# Reviewing a nanobody against an archaeal protein kinase

The target was a non-specific serine/threonine protein kinase from Archaea, possibly just one domain of it.

Target sequence: MAMSLSKRKRPHLEDKQVVQKSKTEEEVFDRPTFHALSKMIEKGTFDTLDYPICTGKEANVFRASTKNGFVAVKIYRTTAPVLKRMHKYMEGDNRFKDILHNKFEVMRAWARKEYKNLQVMHDAGCRVPAPILCDRNIVAMEFLGHEGVPYSTLKETGSLNPQRDFELILEDVAKLYAAEIVHADLSEFNILMDDRGPYLIDVGQAVLLSHPQAEDFLRHDVENLVKYFRHHGVKADLEECIKKVKGK

The site combined a helical face (including R31, F34, H35, L37, S38, I41 and E42), loop residues F29 and D30, and strand residues D47 to P52 and F62. The binder was a 122-residue nanobody, numbered sequentially along its chain.

Starting sequence: QVQLQESGGGLVQAGGSLRLSCAVSGSLRSIELMDWYRQAPGKQRELVASLLGDESPSYADSVKGRFTITRDNAKNTVYLQMNSLKPEDTAVYYCHAIIFGGDGGFRLKAYWGQGTQVTVSS

Computed backbone of the complex, before any changes:
């Protein structure tokens, strides 16, 4: 059974139980994926792949254990419907123009796209998971959680300080814009809540400003934020927020 | 605690045959992938044969038609039957497995054997 991060109950620390799913129900690994995982283990990226902490139609995110903590390991599905969707997204993105000749390269390019997006966003000072490693359909990144339990989404728990968190998220959107990138899938489902500030996740669909629809995607991202936070008591004007994001 | 133990290596004349075994011991839920790798002197380790669940085996081009990987689920053992051996097959052969639940939990981990020497004399 697939579970989204939004279904996770905020645990009491002493009572937190590791979410366990039948491995066989979520096994979409092919032979090259297993070999890529083994290489990551051999390099010391992580010691074990534990269990999925988020499952979706395009990818599963696993918690993985290291000597000193955890990492998150996102594994993109390699099924034909998923590859077809990835190919369509990439046709609209100039960064992938030269690699659309080979379907098998599409899957690797998509994972690499998310890895590179994380690098750019992290280097721009945005609160995103720090990228660690990418190989084939696998992206290893910082585990965002406490004592092995992933942080909850903004949708799941809301914000204890909506004004502050709204401003921090908008600041990150502005940093992305200055780095010429748009998240393009920003919503309360893709924001993880930590007391020190929210984190943006699921950056695989991010686009460059050169994308023909980048401005529409940016507007949609800001609209989603404004809509959510207005419902939670924040006074925000969409056009003012867009100007602020663009540095105007 | 899961362990992999190879056996069956040795010295053999060109054209001969050997059967390598890799016994998997310890408590586990499932063995997802079983591989044989080899490493010749001065070369990088290369994948030789691979068995994913009940799917058809996969082989390196250099051994197709000569090597066969098989599995005995009752014994948790994988075999590499090597026929028509050539001097260039000389290498240390390693068993490799991706195993789910080696500690009774829901964790996936990679395991390697210690290796067994195969030497093919001309």
């Amino acid at each position: 059974m697939a579970m989204s991060l939004s279904k996770r109950k905020r645990p009491h620390l002493e009572d937190k139980q590791v979410v366990q799913k039948s491995k066989t129900e979520e096994e979409v690994f092919d032979r090259p994926t297993f070999h890529a995982l083994s290489k990551m283990i051999e390099k010391g990226t992580f010691d074990t792949l534990d269990y999925p902490i988020c499952t979706g139609k395009e990818a599963n995110v696993f918690r993985a254990s290291t000597k000193n903590g955890f990492v998150a390991v996102k594994i993109y599905r390699t099924t034909a419907p998923v590859l077809k969707r990835m190919h369509k997204y990439m046709e609209g993105d100039n960064r992938f123009k030269d690699i659309l000749h080979n379907k098998f390269e599409v899957m690797r390019a998509w994972a690499r796209k998310e890895y590179k997006n994380l690098q750019v966003m992290h280097d721009a000072g945005c609160r995103v998971p720090a990228p660690i490693l990418c190989d084939r359909n696998i992206v290893a990144m910082e585990f965002l959680g406490h004592e092995g339990v992933p942080y909850s989404t903004l949708k799941e728990t809301g914000s204890l300080n909506p004004q502050r968190d709204f401003e921090l998220i908008l600041e990150d959107v502005a940093k992305l814009y200055a780095a010429e990138i748009v998240h393009a899938d920003l919503s309360e489902f893709n924001i993880l809540m930590d007391d020190r500030g929210p984190y943006l996740i699921d950056v695989g669909q991010a686009v460059l400003l050169s994308h023909p629809q980048a401005e529409d995607f940016l507007r949609h991202d800001v609209e989603n934020l404004v809509k959510y936070f207005r419902h939670h008591g924040v006074k925000a004007d969409l056009e003012e927020c867009i100007k602020k994001v663009k540095g105007k | 605690q899961v362990q992999l133990q190879e056996s069956g290596g040795g010295l053999v004349q060109a054209g001969g045959s050997l059967r390598l075994s890799c016994a998997v011991s310890g408590s586990l839920r499932s063995i997802e992938l079983m591989d044989w790798y080899r490493q010749a002197p001065g070369k990088q380790r290369e994948l030789v044969a691979s068995l994913l669940g009940d799917e058809s085996p996969s082989y390196a081009d250099s051994v197709k038609g000569r090597f066969t990987i098989t599995r005995d689920n009752a014994k948790n053992t994988v075999y590499l039957q090597m026929n028509s051996l050539k001097p260039e097959d000389t290498a240390v052969y390693y068993c490799h497995a991706i195993i789910f639940g080696g500690d009774g939990g829901f964790r996936l981990k990679a395991y390697w054997g210690q290796g067994t020497q195969v030497t093919v004399s001309s």

All structures and effects described here were computed, not measured. Every edit was to the binder, and each candidate was built on and compared with the best design so far, the incumbent.

## The CDR loops around target R31

E32Q/L52Y probably left the binder holding the target more tightly, and it became the incumbent. In CDR1, Q32 lay against target F34 as the glutamate had. In CDR2, Y52 kept the leucine's packing on target D30, R31 and F34 and added a hydrogen bond to the target's F29 backbone. Binder E55 also gained a salt bridge with target R31. Either new interaction may have contributed.

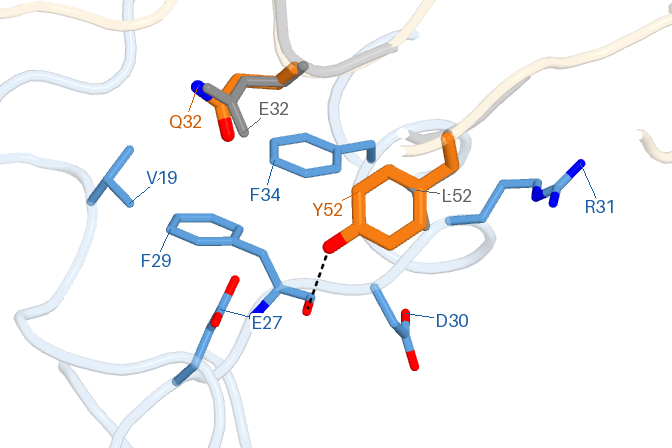
L52Y and E32Q near target F29, D30, R31 and F34, with the old binder laid onto the new pose, old side chains gray, new ones orange and target residues blue. The close-ups each come from a single predicted structure, whose polar contacts are dashed; the description keeps to bonds found in a majority of the models.

The S56A/F100L/F106W/L108E change was predicted to hurt binding badly, and no reliable pose emerged. Binder L108 in CDR3 had rested on target V18, F29 and L49, so a charge in that greasy spot was a plausible cause, though the other edits could not be excluded.

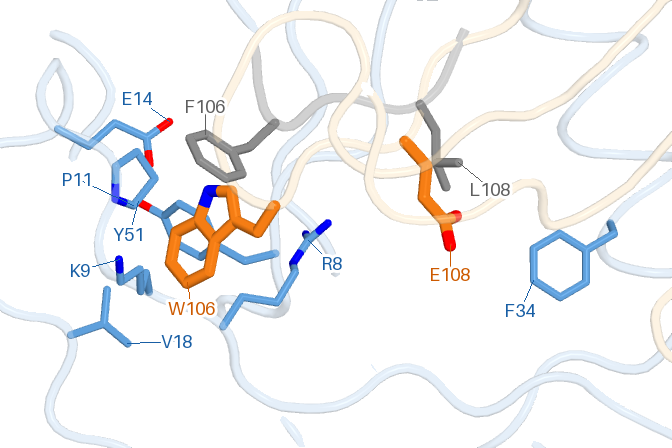
L108E and F106W, with target residues including V18, F34 and Y51.

With S50F/F100P/F106D/R107S applied, binding was presumably maintained, but in a different pose, and the incumbent stayed. Binder F50 traded the serine's backbone hydrogen bond to target R31 for packing on R31, F34, H35 and S38. In CDR3, P100 lost target V18 and V19, D106 only grazed the surface, and S107 met target P52 instead of T48 and D50.

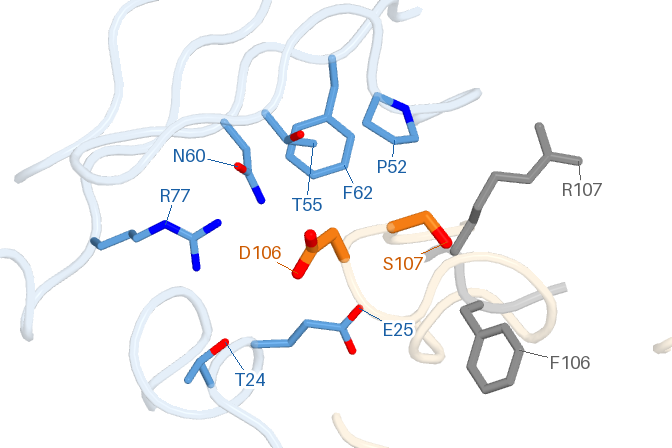
F106D and R107S near target P52, T55, N60 and F62, with the old binder laid onto the new pose.

S50R/F100L was evaluated, and the prediction was strongly unfavorable. The binder docked differently, with its R50 forming a salt bridge to target E42 and its L100 moving onto target F34. A long cation may have been unwelcome beside target R31, where the serine had sat.

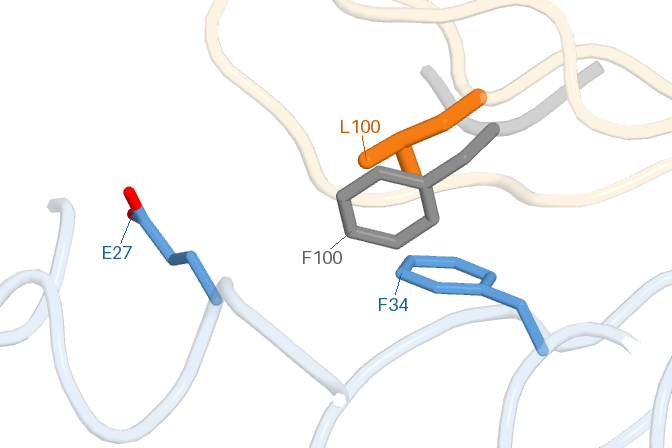
F100L near target E27 and F34, with the old binder laid onto the new pose.

Binding-wise, the L33Y/E55W variant was predicted to be severely impaired, and it had no dependable pose. Binder L33 had packed on target H35, where tyrosine may have been too bulky, and tryptophan could not replace the salt bridge from binder E55 to target R31.

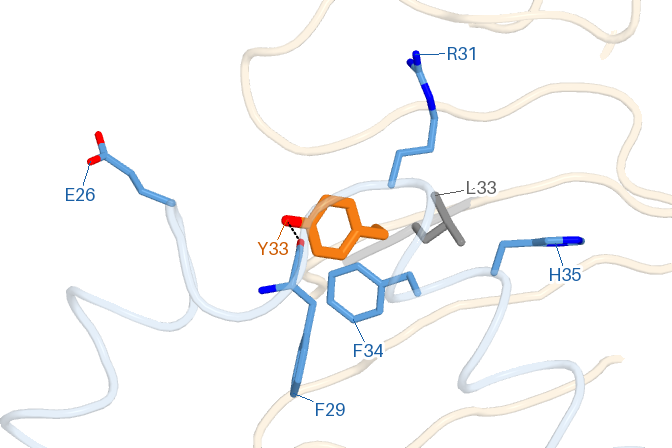
L33Y, with target F29, R31, F34 and H35.

## CDR3 and the helical face

F100L/L108I probably left the binder gripping about as tightly, and it was not adopted. Binder L100 gave up the phenylalanine's contacts with target V18 and V19. Binder I108 kept the packing on target F29 and L49 and the backbone hydrogen bond to L49, while exchanging V18 for F34. Isoleucine apparently supplied enough of the same hydrophobic character.

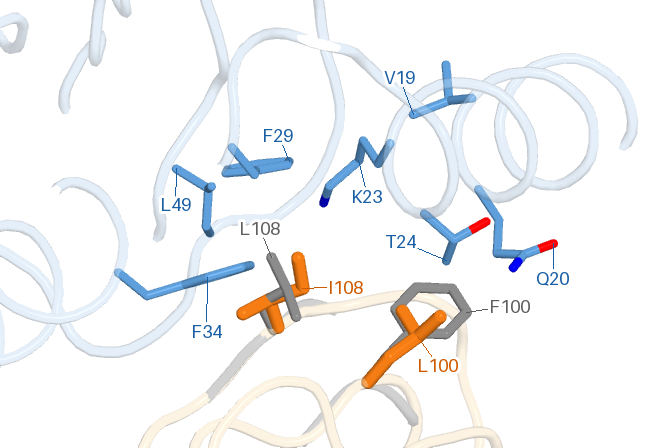
L108I and F100L, with target V19, F29, F34 and L49.

The I98F/A110M change was predicted to help binding, and it became the incumbent. Binder I98 had reached only target F34, whereas F98 covered F34, L37, S38 and I41. Binder M110 extended the alanine's contact with target I41 to S38 and E42. The pose shifted, and framework W112 gained a hydrogen bond to target E42. Together, the larger side chains seemed to fill space along the helix.

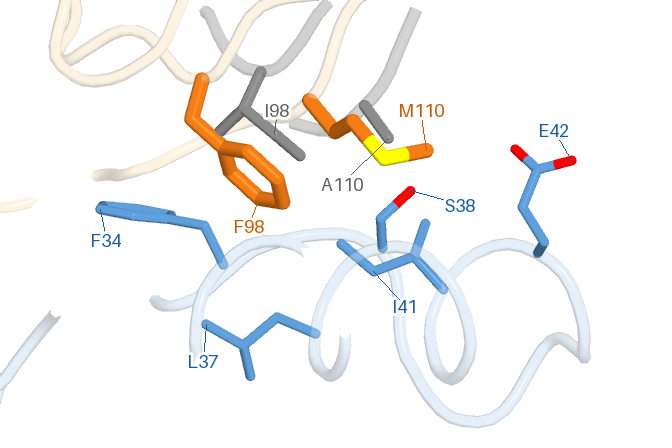
I98F and A110M against target F34, L37, S38, I41 and E42.

## CDR2 and the CDR3 tip

With P57T/G105P applied, binding was presumably much reduced. Binder position 57 only brushed target R31 before and after, and P105 lost the glycine's faint contact with target D15. The pose shifted, breaking the links from binder D35, Y52 and E55 to target H35, F29 and R31, respectively. Proline may have restricted the CDR3 backbone.

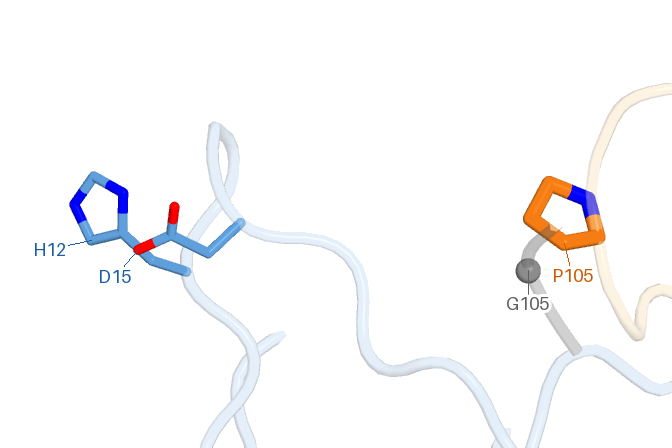
G105P, with target H12 and D15.

Y52L/P57T/S58A/F100L received a favorable prediction and became the incumbent. Binder L52 lost the hydrogen bond to target F29 but kept its packing on D30, R31 and F34. Binder T57 still grazed target R31, A58 packed on it as serine had, and position 100 stayed free. In the shifted pose, binder S56 gained a hydrogen bond to target R31, while binder E55 and R107 lost salt bridges. These contacts did not clearly explain the gain, but P57T's presence here cast suspicion on G105P in the previous candidate.

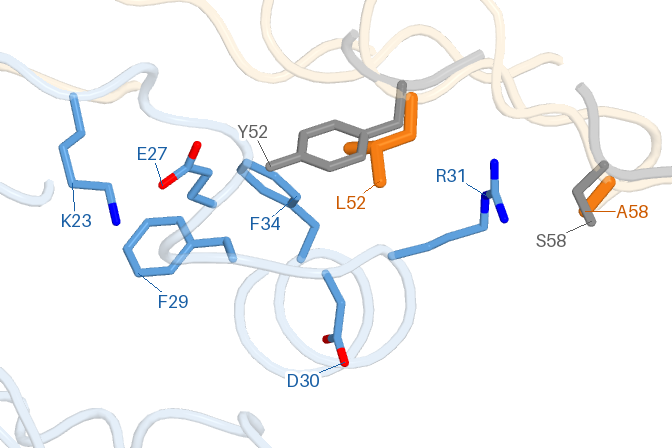
Y52L and S58A near target F29, D30, R31 and F34.

Binding-wise, the G104T/R107F variant was predicted to be essentially unchanged, and it was set aside. Binder position 104 stayed clear of the target. Where the arginine had hardly engaged, binder F107 packed on target L49 and F62 and made backbone hydrogen bonds with L49 and D50. Binder F106 lost target Y51 and P52, however, perhaps cancelling the benefit.

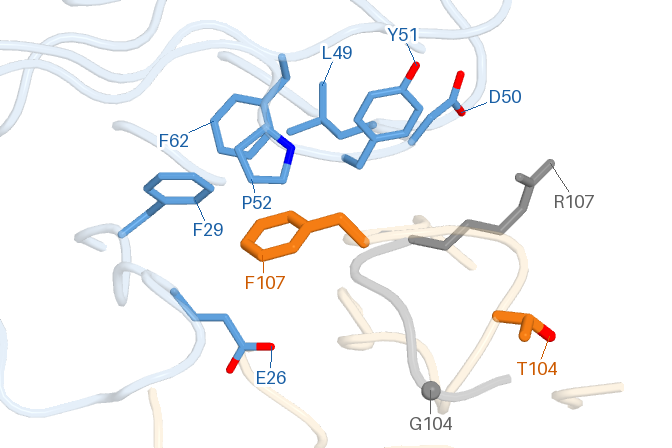
R107F and G104T, with target L49, D50, Y51, P52 and F62.

## Target R31, F34 and H35

S50D/F98V probably left the binder attached far less tightly. The aspartate at binder position 50 replaced the serine's hydrogen bond to target R31 with a salt bridge and also bonded to target H35, but binder D35 lost its own bond to that histidine. Binder V98 reached only target F34, abandoning L37, S38 and I41. The new charge pair evidently did not compensate for these losses.

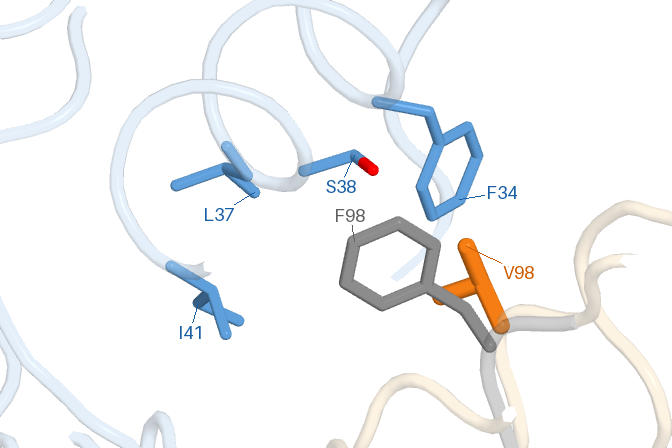
F98V beside target F34, L37, S38 and I41.

The A58S/G104A change was predicted to be neutral for binding, so the incumbent stood. Serine at binder position 58 packed on target R31 just as alanine had, and position 104 remained out of contact. Either small residue seemed to suit position 58.

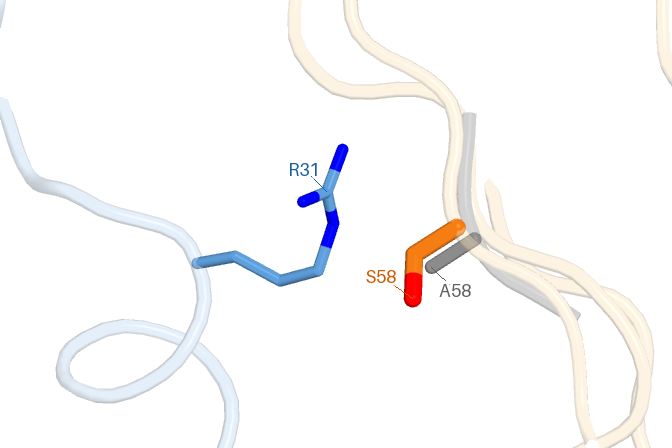
A58S beside target R31.

With L33A/T57F/F98W/L100F applied, binding was presumably reduced. Binder A33 still touched target F34, F57 still skimmed target R31, and F100 newly met target E26. Binder W98 kept the phenylalanine's packing partners and added a hydrogen bond to target S38. Yet the pose shifted, and binder H96 and D35 lost their bonds to target S38 and H35. The larger ring may have displaced them, though it was never tested alone.

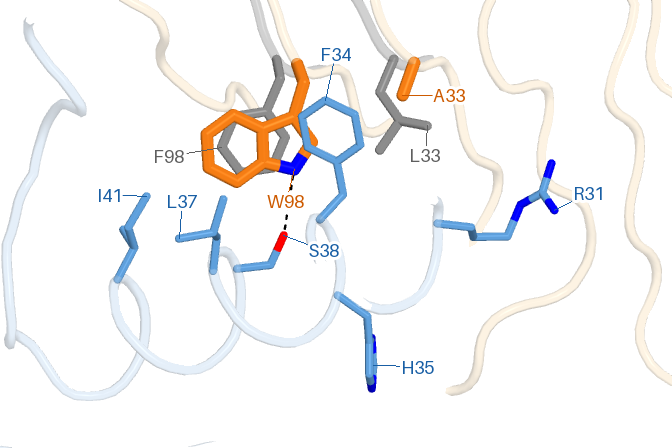
F98W and L33A, with target F34, H35, L37, S38 and I41.

## The strand edge and the neighboring helix

R29S/K109Y was evaluated, and the computed call was neutral, leaving the incumbent in place. Binder position 29 made no lasting contact in either form. Binder Y109 settled on target T48, which the lysine had only brushed, while binder F106 lost target F62. The extra packing at the edge brought no evident net gain.

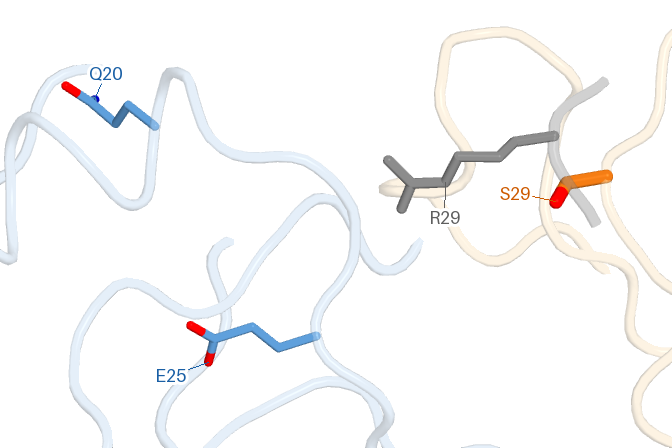
R29S, with target Q20 and E25.

Binding-wise, the E55G/F98I/L100F/M110A variant was predicted to be impaired. Binder positions 55 and 100 were out of contact before and after. Binder I98 retreated to target F34 alone and A110 to target I41 alone, and binder F106 slipped off target Y51 and P52. Undoing the earlier enlargements at 98 and 110 was the likeliest cause.

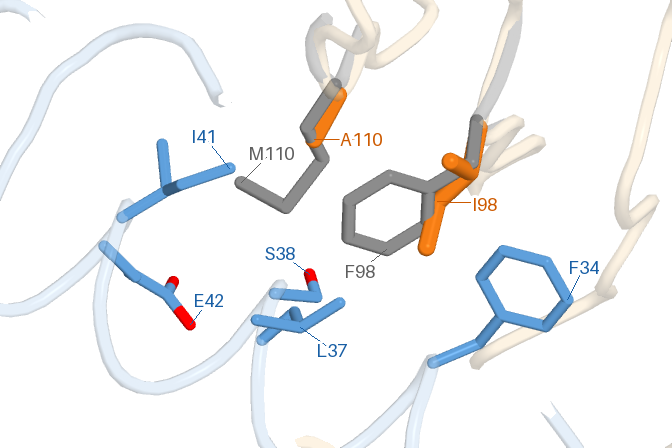
F98I and M110A against target F34, L37, S38, I41 and E42.

D35P/L108I probably left the binder holding on far less tightly. Binder P35 lost the aspartate's hydrogen bond to target H35. Binder I108 kept target F29, F34 and the backbone bond to L49, but no longer packed on L49. Since L108I had been tolerated in an earlier design, suspicion fell on proline, which removed a polar partner and could distort the backbone.

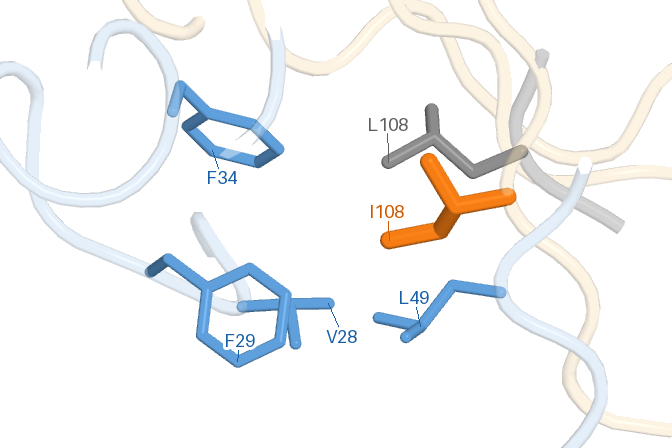
L108I near target V28, F29, F34 and L49.

The G104A/F106R change was predicted to be neutral for binding, and it was not kept. Binder A104 stayed off the target. Binder F106 had covered target L49, Y51, P52 and F62, whereas R106 touched only Y51. In the shifted pose, binder R107 gained a salt bridge to target D50 and a hydrogen bond to target S65, possibly offsetting the lost packing.

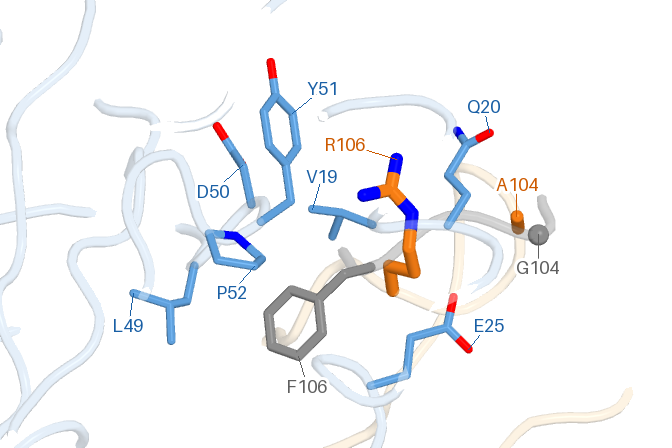
F106R and G104A, with target L49, D50, Y51 and P52.

## The overall design and the target's preferences

The best design carried E32Q/P57T/S58A/I98F/F100L/A110M, with position 52 back at leucine. It had a confidently modelled interface and was predicted to bind far better than the start.

Final sequence: QVQLQESGGGLVQAGGSLRLSCAVSGSLRSIQLMDWYRQAPGKQRELVASLLGDESTAYADSVKGRFTITRDNAKNTVYLQMNSLKPEDTAVYYCHAFILGGDGGFRLKMYWGQGTQVTVSS

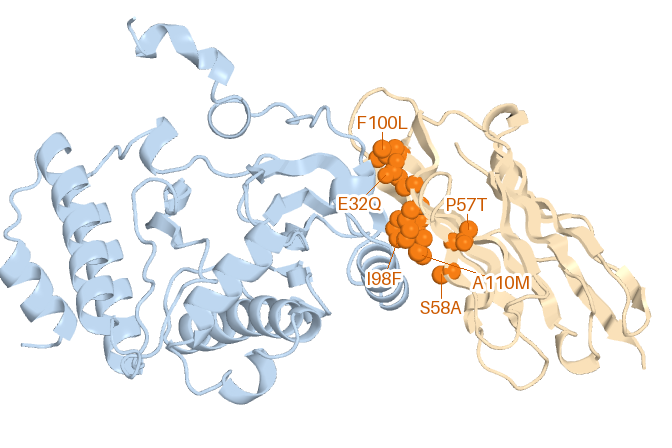
The whole final complex, with the target pale blue, the binder pale orange and side chains that differ from the start as orange spheres.

The predictions favored broad hydrophobic coverage of the target helix from F34 to I41, supplied by binder F98 and M110 together. Binder position 108 suited leucine or isoleucine, packing by target F29 and F34 with its backbone bonded to target L49. The favored polar pairs joined binder D35 to target H35, H96 to target S38, and R45 and W112 to target E42. Around target R31, the preference was for serines at binder positions 50 and 56, leucine at 52 and a small residue at 58. Binder positions 29, 100, 104, 106, 107 and 109 appeared more forgiving.

The predictions argued against smaller side chains or tryptophan at binder position 98, charge at 50 or 108, tyrosine at 33, and proline at 35 or 105, although each came with other edits. Every candidate whose shifted pose cost binder D35 its bond to target H35 was predicted to bind less well, making that bond one to preserve.